# Mutating a helical minibinder against a DUF371 protein

An aspartate sits on a loop of the target, a DUF371 domain-containing protein from Natranaeroarchaeum, where it meets arginines from the first helix of a 94-residue minibinder. More acidic residues lie nearby, facing the binder's first and third helices. All the structures here, and all the effects on binding, are computed rather than measured.

Target sequence: MEERISAHGHKHVSADHASTFEVTTDDFLTPAGDCILAIEADRAPADFDPEFVDACQDAEATITATVEVGGMSQSVTGSGHPDLSFESDRSAVVRASDHVDDRTVTVNADHGAIGIDDEIVDALAAGTELTLTLEVE

Starting binder: HRERRIRQLFQQYEQLLEQAARNIRKLRRQLRDPNASPQEIQQTRQRVQQLWAQIQQVFAQLMALMNAEHAQERRMVMQLFQIIKKKYNKVMSQ

Computed backbone of the complex, before any changes:
């Protein structure tokens, strides 16, 4: 099962944050937002199919987040969690920790923004389109 | 005590990783910029080397304190170390 979000980068994308990365519906990004990869997302967790959400609400589920940018692709693997609410209408957040809030789409991920390849970060800093695909199994 | 020290070291580790990633990217861009001066490049290279040394020191302290009860945290600390090490080695070979 999968869900997909389309967004684009911004000149202030830095991807320095160690433990999270984020795709947001916001139309702005400041240098302080060091976990944000893309803005003006077309969807948020609140838009996801209930069947996908139900599958993610399981600590044994494996959730793979794949970013596609400018013909480049990178995946990060995390886990589901029973407390994942998928209630945010604003942001999707991948977390390397086990913290859960309404934005969190996966926990215990292998890394946050810091693990995104520098060529992908450069493309995002140039404003390139991003597709985030979340797969649950 | 031990759990408090692990949390404090992990916070320091994350801050050092983020500073290193920022400076590695800065160095990478300077190396591609025909207008960047050799002095600017050398200063950024030295900063990256200093951050890498500090990351190694904090990594060793974390690994010494973490035991079987910290298996998931140890995995994350090791994965972040390998990520920054790969970025460091790549930029320093250019």
């Amino acid at each position: 099962m999968e869900e997909r979000i389309s967004a684009h980068g911004h000149k202030h994308v830095s991807a320095d944050h160690a433990s999270t990365f984020e795709v947001t519906t916001d139309d702005f990004l400041t240098p302080a937002g060091d976990c944000i990869l893309a803005i003006e997302a077309d969807r948020a967790p609140a838009d996801f199919d209930p069947e996908f959400v139900d599958a993610c609400q399981d600590a044994e589920a494996t959730i793979t987040a794949t970013v596609e940018v400018g013909g480049m692709s990178q995946s990060v693997t995390g886990s589901g969690h029973p407390d994942l609410s998928f209630e945010s209408d604003r942001s999707a957040v991948v977390r390397a920790s086990d913290h859960v809030d309404d934005r969190t789409v996966t926990v215990n991920a292998d890394h946050g923004a810091i693990g995104i390849d520098d060529e992908i970060v450069d493309a995002l800093a140039a404003g390139t389109e991003l597709t985030l695909t979340l797969e649950v199994e | 005590h031990r759990e408090r020290r692990i949390r404090q070291l992990f916070q320091q580790y994350e801050q050092l990783l983020e500073q290193a990633a920022r400076n590695i990217r800065k160095l990478r861009r300077q190396l591609r910029d025909p207008n960047a001066s050799p002095q600017e490049i050398q200063q950024t290279r030295q900063r990256v080397q200093q951050l890498w040394a500090q990351i190694q020191q904090v990594f060793a302290q974390l690994m010494a304190l973490m035991n079987a009860e910290h298996a998931q945290e140890r995995r994350m600390v090791m994965q972040l170390f390998q990520i920054i090490k790969k970025k460091y080695n790549k930029v320093m070979s250019q």

Each mutant is made from the reference, the best design so far, and compared with it. The starting binder is the first reference.

## E18->L

According to the prediction, the E18->L mutant binds the target worse than the reference. On helix 1, binder E18 lies against target D16 and H17 and hydrogen-bonds to the backbone of A18, though its charge sits near target D34. Leucine removes that repulsion but keeps only the D16 contact, suggesting that the polar interaction is worth having.

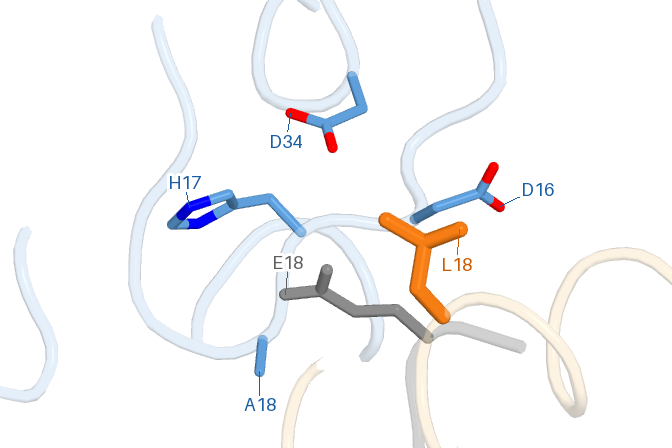
E18->L, with the old side chain in gray, the new one in orange, and target D16, H17, A18 and D34 in blue. Only one of the repeated predictions is pictured each time, with dashes for its possible hydrogen bonds; the discussion ignores those that don't recur across predictions.

## E18->D

E18->D likely makes a poorer binder than the reference. Aspartate holds on to target H17 and the A18 backbone, but leaves D16 and still carries a negative charge near D34. Neighboring contacts shift both ways, with binder R22 losing its salt bridge to target D16. The mutation may disturb the fit without relieving the repulsion.

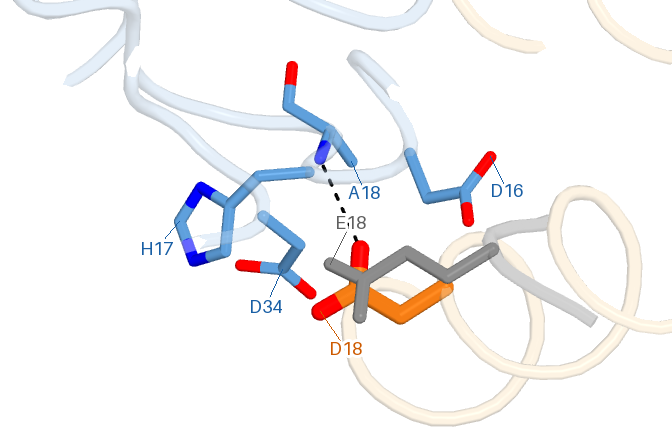
E18->D beside target D16, H17, A18 and D34.

## R32->L

R32->L, on helix 1, has a neutral influence on predicted binding. The arginine's salt bridges to target E119 and D122 disappear, and leucine finds no lasting partner. Binder R28 meanwhile trades target E119 for D118. The bridges from position 32 appear dispensable.

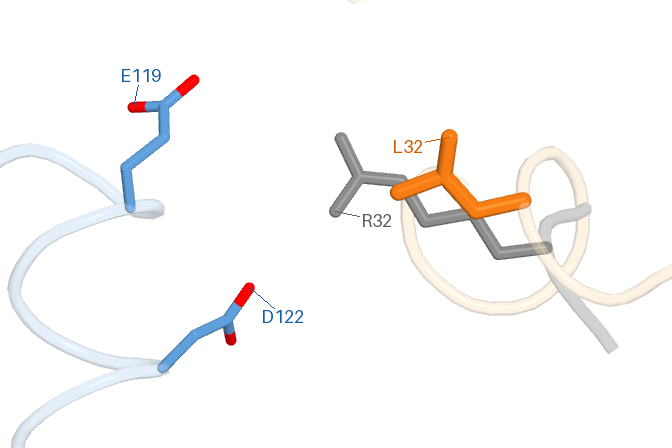
R32->L with target E119 and D122.

## Q79->M

The binder with Q79->M should bind about as avidly as the reference in the model. On helix 3, glutamine and methionine both rest against target D110, so the amide seems to add little.

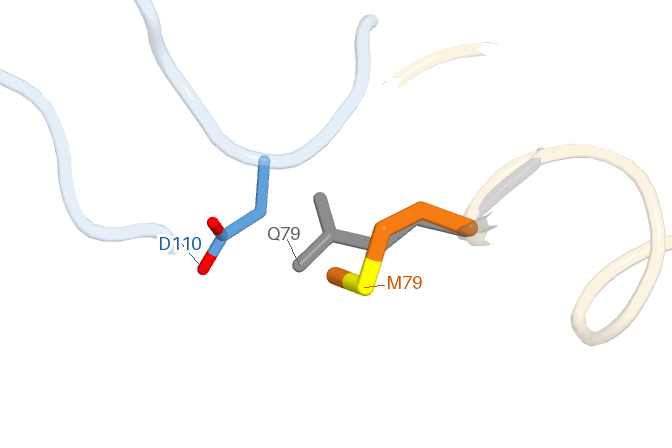
Q79->M next to target D110.

## R32->K

After R32->K, predicted affinity stays level with the reference. Lysine keeps the charge but only grazes target D122, giving up the bridges to it and to E119. As with leucine, the loss has no evident cost.

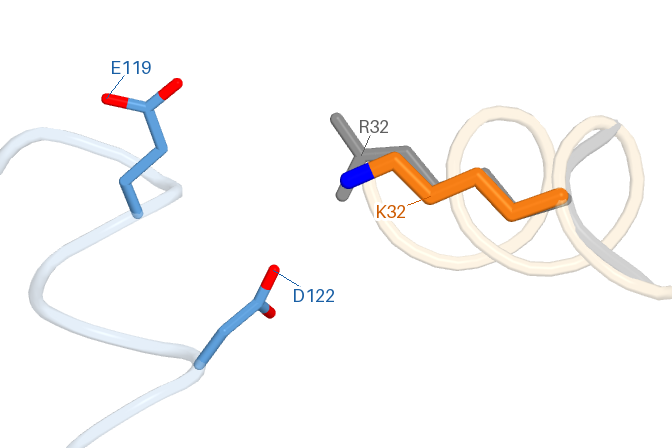
R32->K with target E119 and D122.

## R75->K

The R75->K mutant's affinity is estimated to be close to that of the reference. Arginine reaches from helix 3 to pair with target D110, whereas lysine makes no persistent contact. This salt bridge also seems to contribute little.

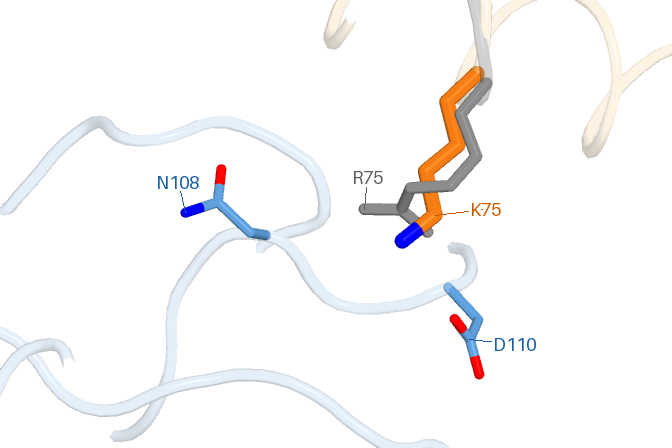
R75->K near target N108 and D110.

## Q79->R

The prediction has Q79->R binding much like the reference. Arginine keeps glutamine's packing against target D110 and adds a salt bridge, but binder R75 loses its own bridge to that residue. The exchange plausibly cancels out.

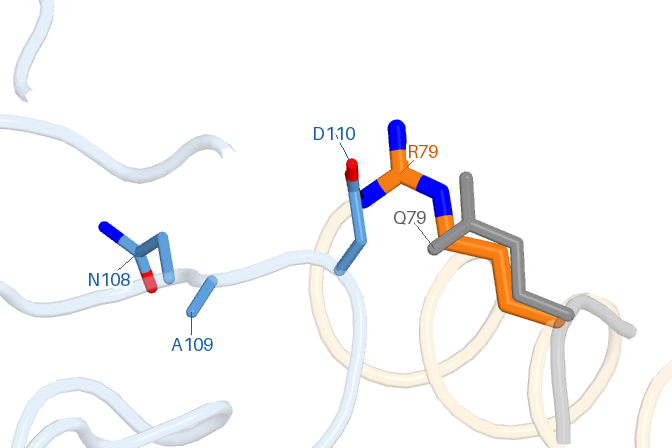
Q79->R beside target N108, A109 and D110.

## R22->K

R22->K is likely on par with the reference. On helix 1, arginine packs and forms a salt bridge with target D16, while lysine only brushes it. A positive charge in the neighborhood may be enough.

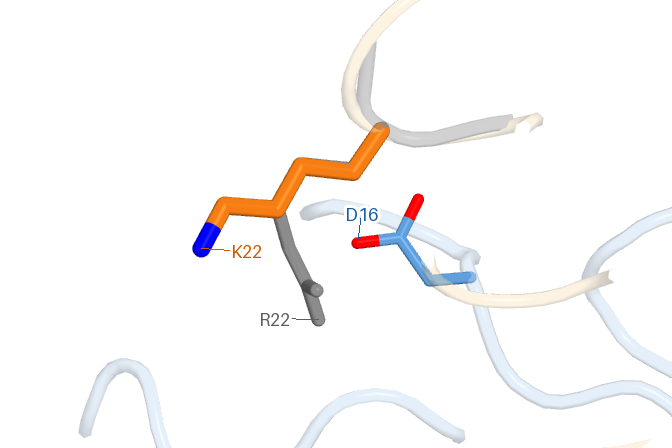
R22->K next to target D16.

## K87->S

K87->S, on helix 3, is predicted to disfavor binding. Lysine hydrogen-bonds to the backbone of target I116 and pairs with D118. Serine, short and uncharged, does neither, and the contacts gained along helix 1 apparently fail to compensate.

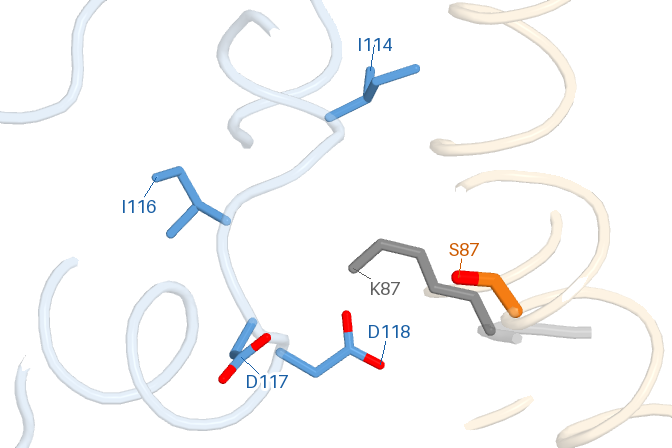
K87->S with target I114, I116, D117 and D118.

## L17->Y

The binder with L17->Y is expected to bind far less avidly than the reference. Leucine on helix 1 only skims target I114, and tyrosine actually packs against it, so the contacts do not explain the large loss. The ring may be too bulky for the helix to seat comfortably.

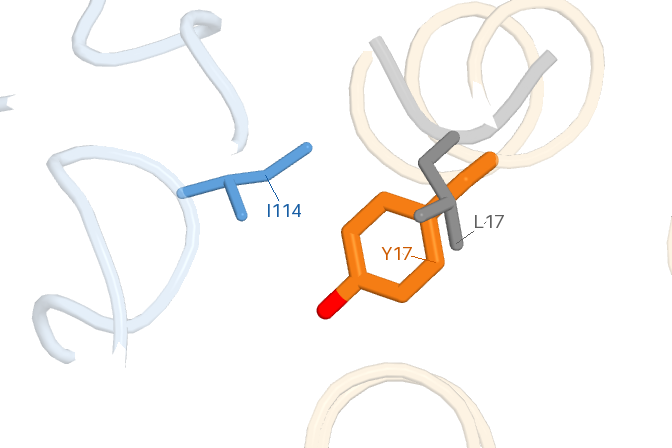
L17->Y beside target I114.

## Q49->R

After Q49->R, computed affinity is about the same as the reference's. The position is on helix 2, and neither side chain engages the target. Extra positive charge this far from the acidic site seems to buy nothing.

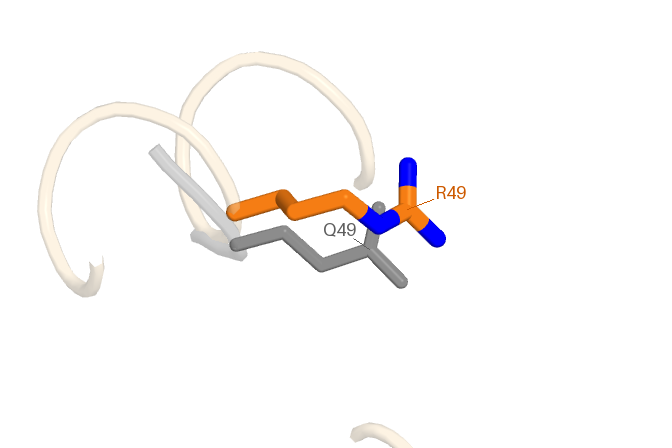
Q49->R, with no target residue close enough to be drawn.

## A21->N

The A21->N mutant's affinity is estimated to be higher than that of the reference. Alanine on helix 1 simply rests against target I114. Asparagine keeps that contact and adds hydrogen bonds to target D16 and the A15 backbone, while binder K87 moves its backbone hydrogen bond from target I116 to I114. The gain plausibly comes from an amide that satisfies the loop's polar groups without sacrificing packing. This mutant becomes the reference, and N21 is carried forward.

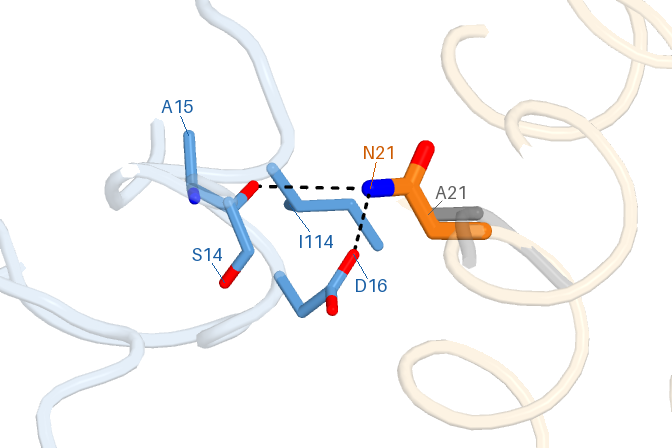
A21->N among target S14, A15, D16 and I114.

## E14->D

By the prediction, E14->D binds worse than the new reference. Glutamate on helix 1 lightly touches target A18 and S19, and aspartate, a methylene shorter, only grazes A18. Reach toward S19 may matter, although such faint contacts make a thin explanation.

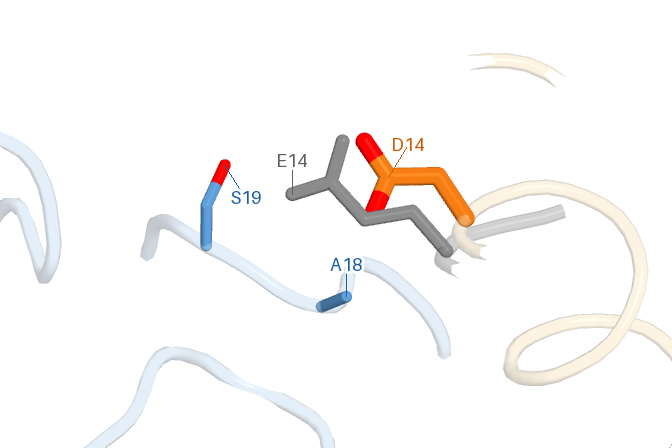
E14->D near target A18 and S19.

## E18->T

E18->T likely makes a better binder than the reference. Threonine keeps glutamate's contact with target H17 and its hydrogen bond to the A18 backbone, adds packing against D16, and places no charge near D34. Leucine lost the hydrogen bond and aspartate kept the charge, so a neutral, polar side chain appears to be what this spot suits.

The neighbors adjust too. Binder E14 now hydrogen-bonds to target S19, binder L17 settles against target A18, and binder N21 shifts its bond with target D16 onto the backbone. Binder R25 gives up its D16 salt bridge and its packing on target S14. The reference now carries E18->T/A21->N.

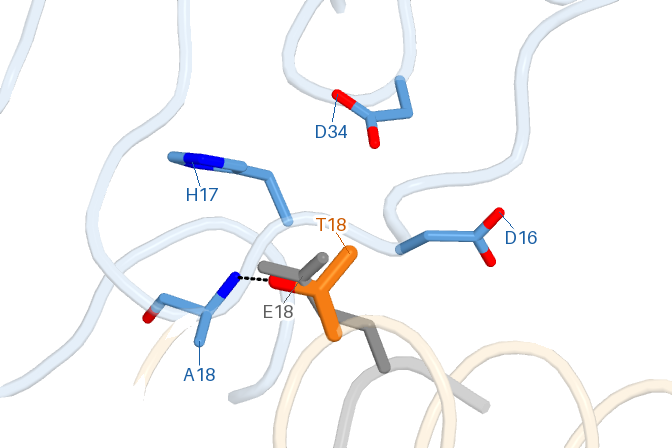
E18->T beside target D16, H17, A18 and D34.

## E14->M

E14->M disfavors binding in the model. In this reference, glutamate both packs and hydrogen-bonds with target S19, whereas methionine loses S19 and merely brushes A18. Taken with the aspartate mutant, this suggests that the position needs both length and a polar tip.

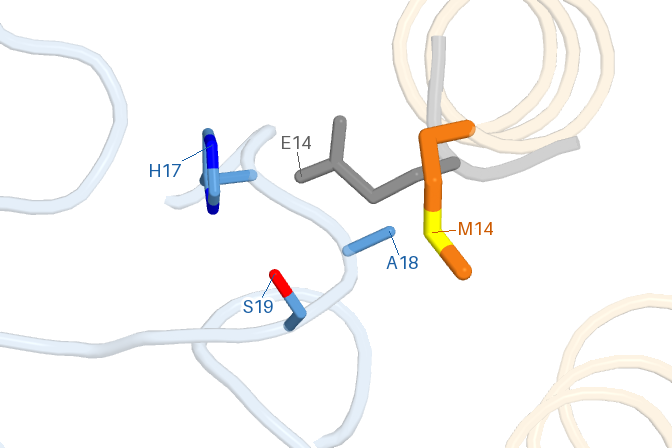
E14->M near target H17, A18 and S19.

## R22->M

The binder with R22->M is predicted to bind far less avidly than the reference. Methionine lies against target D16 as arginine does, but its neighbors rearrange. Binder T18 loses target H17, and binder N21 loses its hydrogen bonds to the A15 and D16 backbone, even as N21 and R25 regain bonds to the D16 side chain. Since lysine was tolerated in the starting design, a positive charge here may help hold helix 1 in register with the acidic loop.

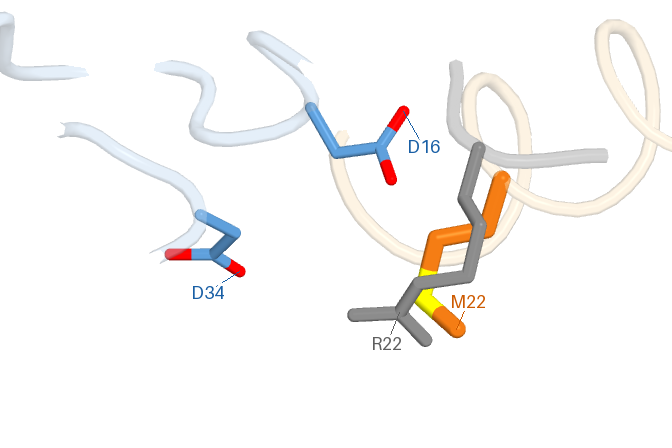
R22->M with target D16 and D34.

## The design with E18->T/A21->N

The best design overall carries E18->T/A21->N. It is predicted to bind far better than the starting binder, and its interface is modelled with confidence.

Final binder: HRERRIRQLFQQYEQLLTQANRNIRKLRRQLRDPNASPQEIQQTRQRVQQLWAQIQQVFAQLMALMNAEHAQERRMVMQLFQIIKKKYNKVMSQ

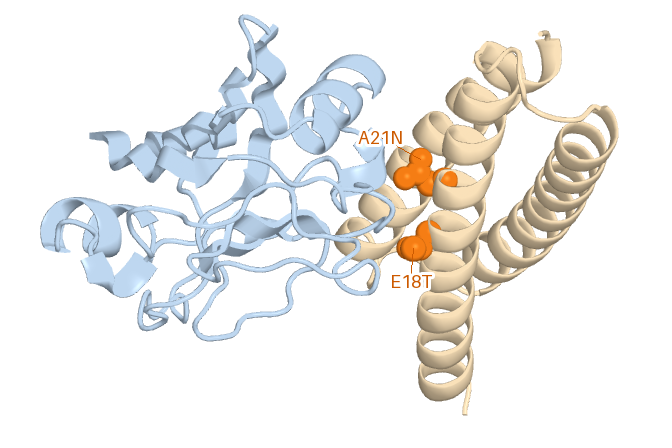
The whole final complex, with the target in pale blue, the binder in pale orange, and the side chains of E18->T/A21->N as orange spheres.

## What this target wants

The predictions favor a binder whose first helix hydrogen-bonds to the backbone of the target loop from S14 to S19. That calls for compact, neutral, polar side chains: threonine at binder position 18 for target A18, and asparagine at 21 for target A15 and D16, with packing against I114. Around them, the models prefer glutamate at 14 reaching target S19, leucine at 17, and a positive residue at 22 beside target D16.

On helix 3, they favor a long, positive side chain at 87, facing target I114 and D118. Binder R25 and R28 also pair with target D118, and binder M76, L80 and I83 supply nonpolar packing, though none of these was mutated. Positions 32, 49, 75 and 79 tolerate the substitutions tried, and adding a salt bridge or a positive charge is no guarantee of a predicted gain.

The changes to avoid, by these predictions, are above all tyrosine at 17 and an uncharged methionine at 22. They also disfavor an acidic or purely nonpolar residue at 18, a shorter or nonpolar one at 14, and a small neutral one at 87.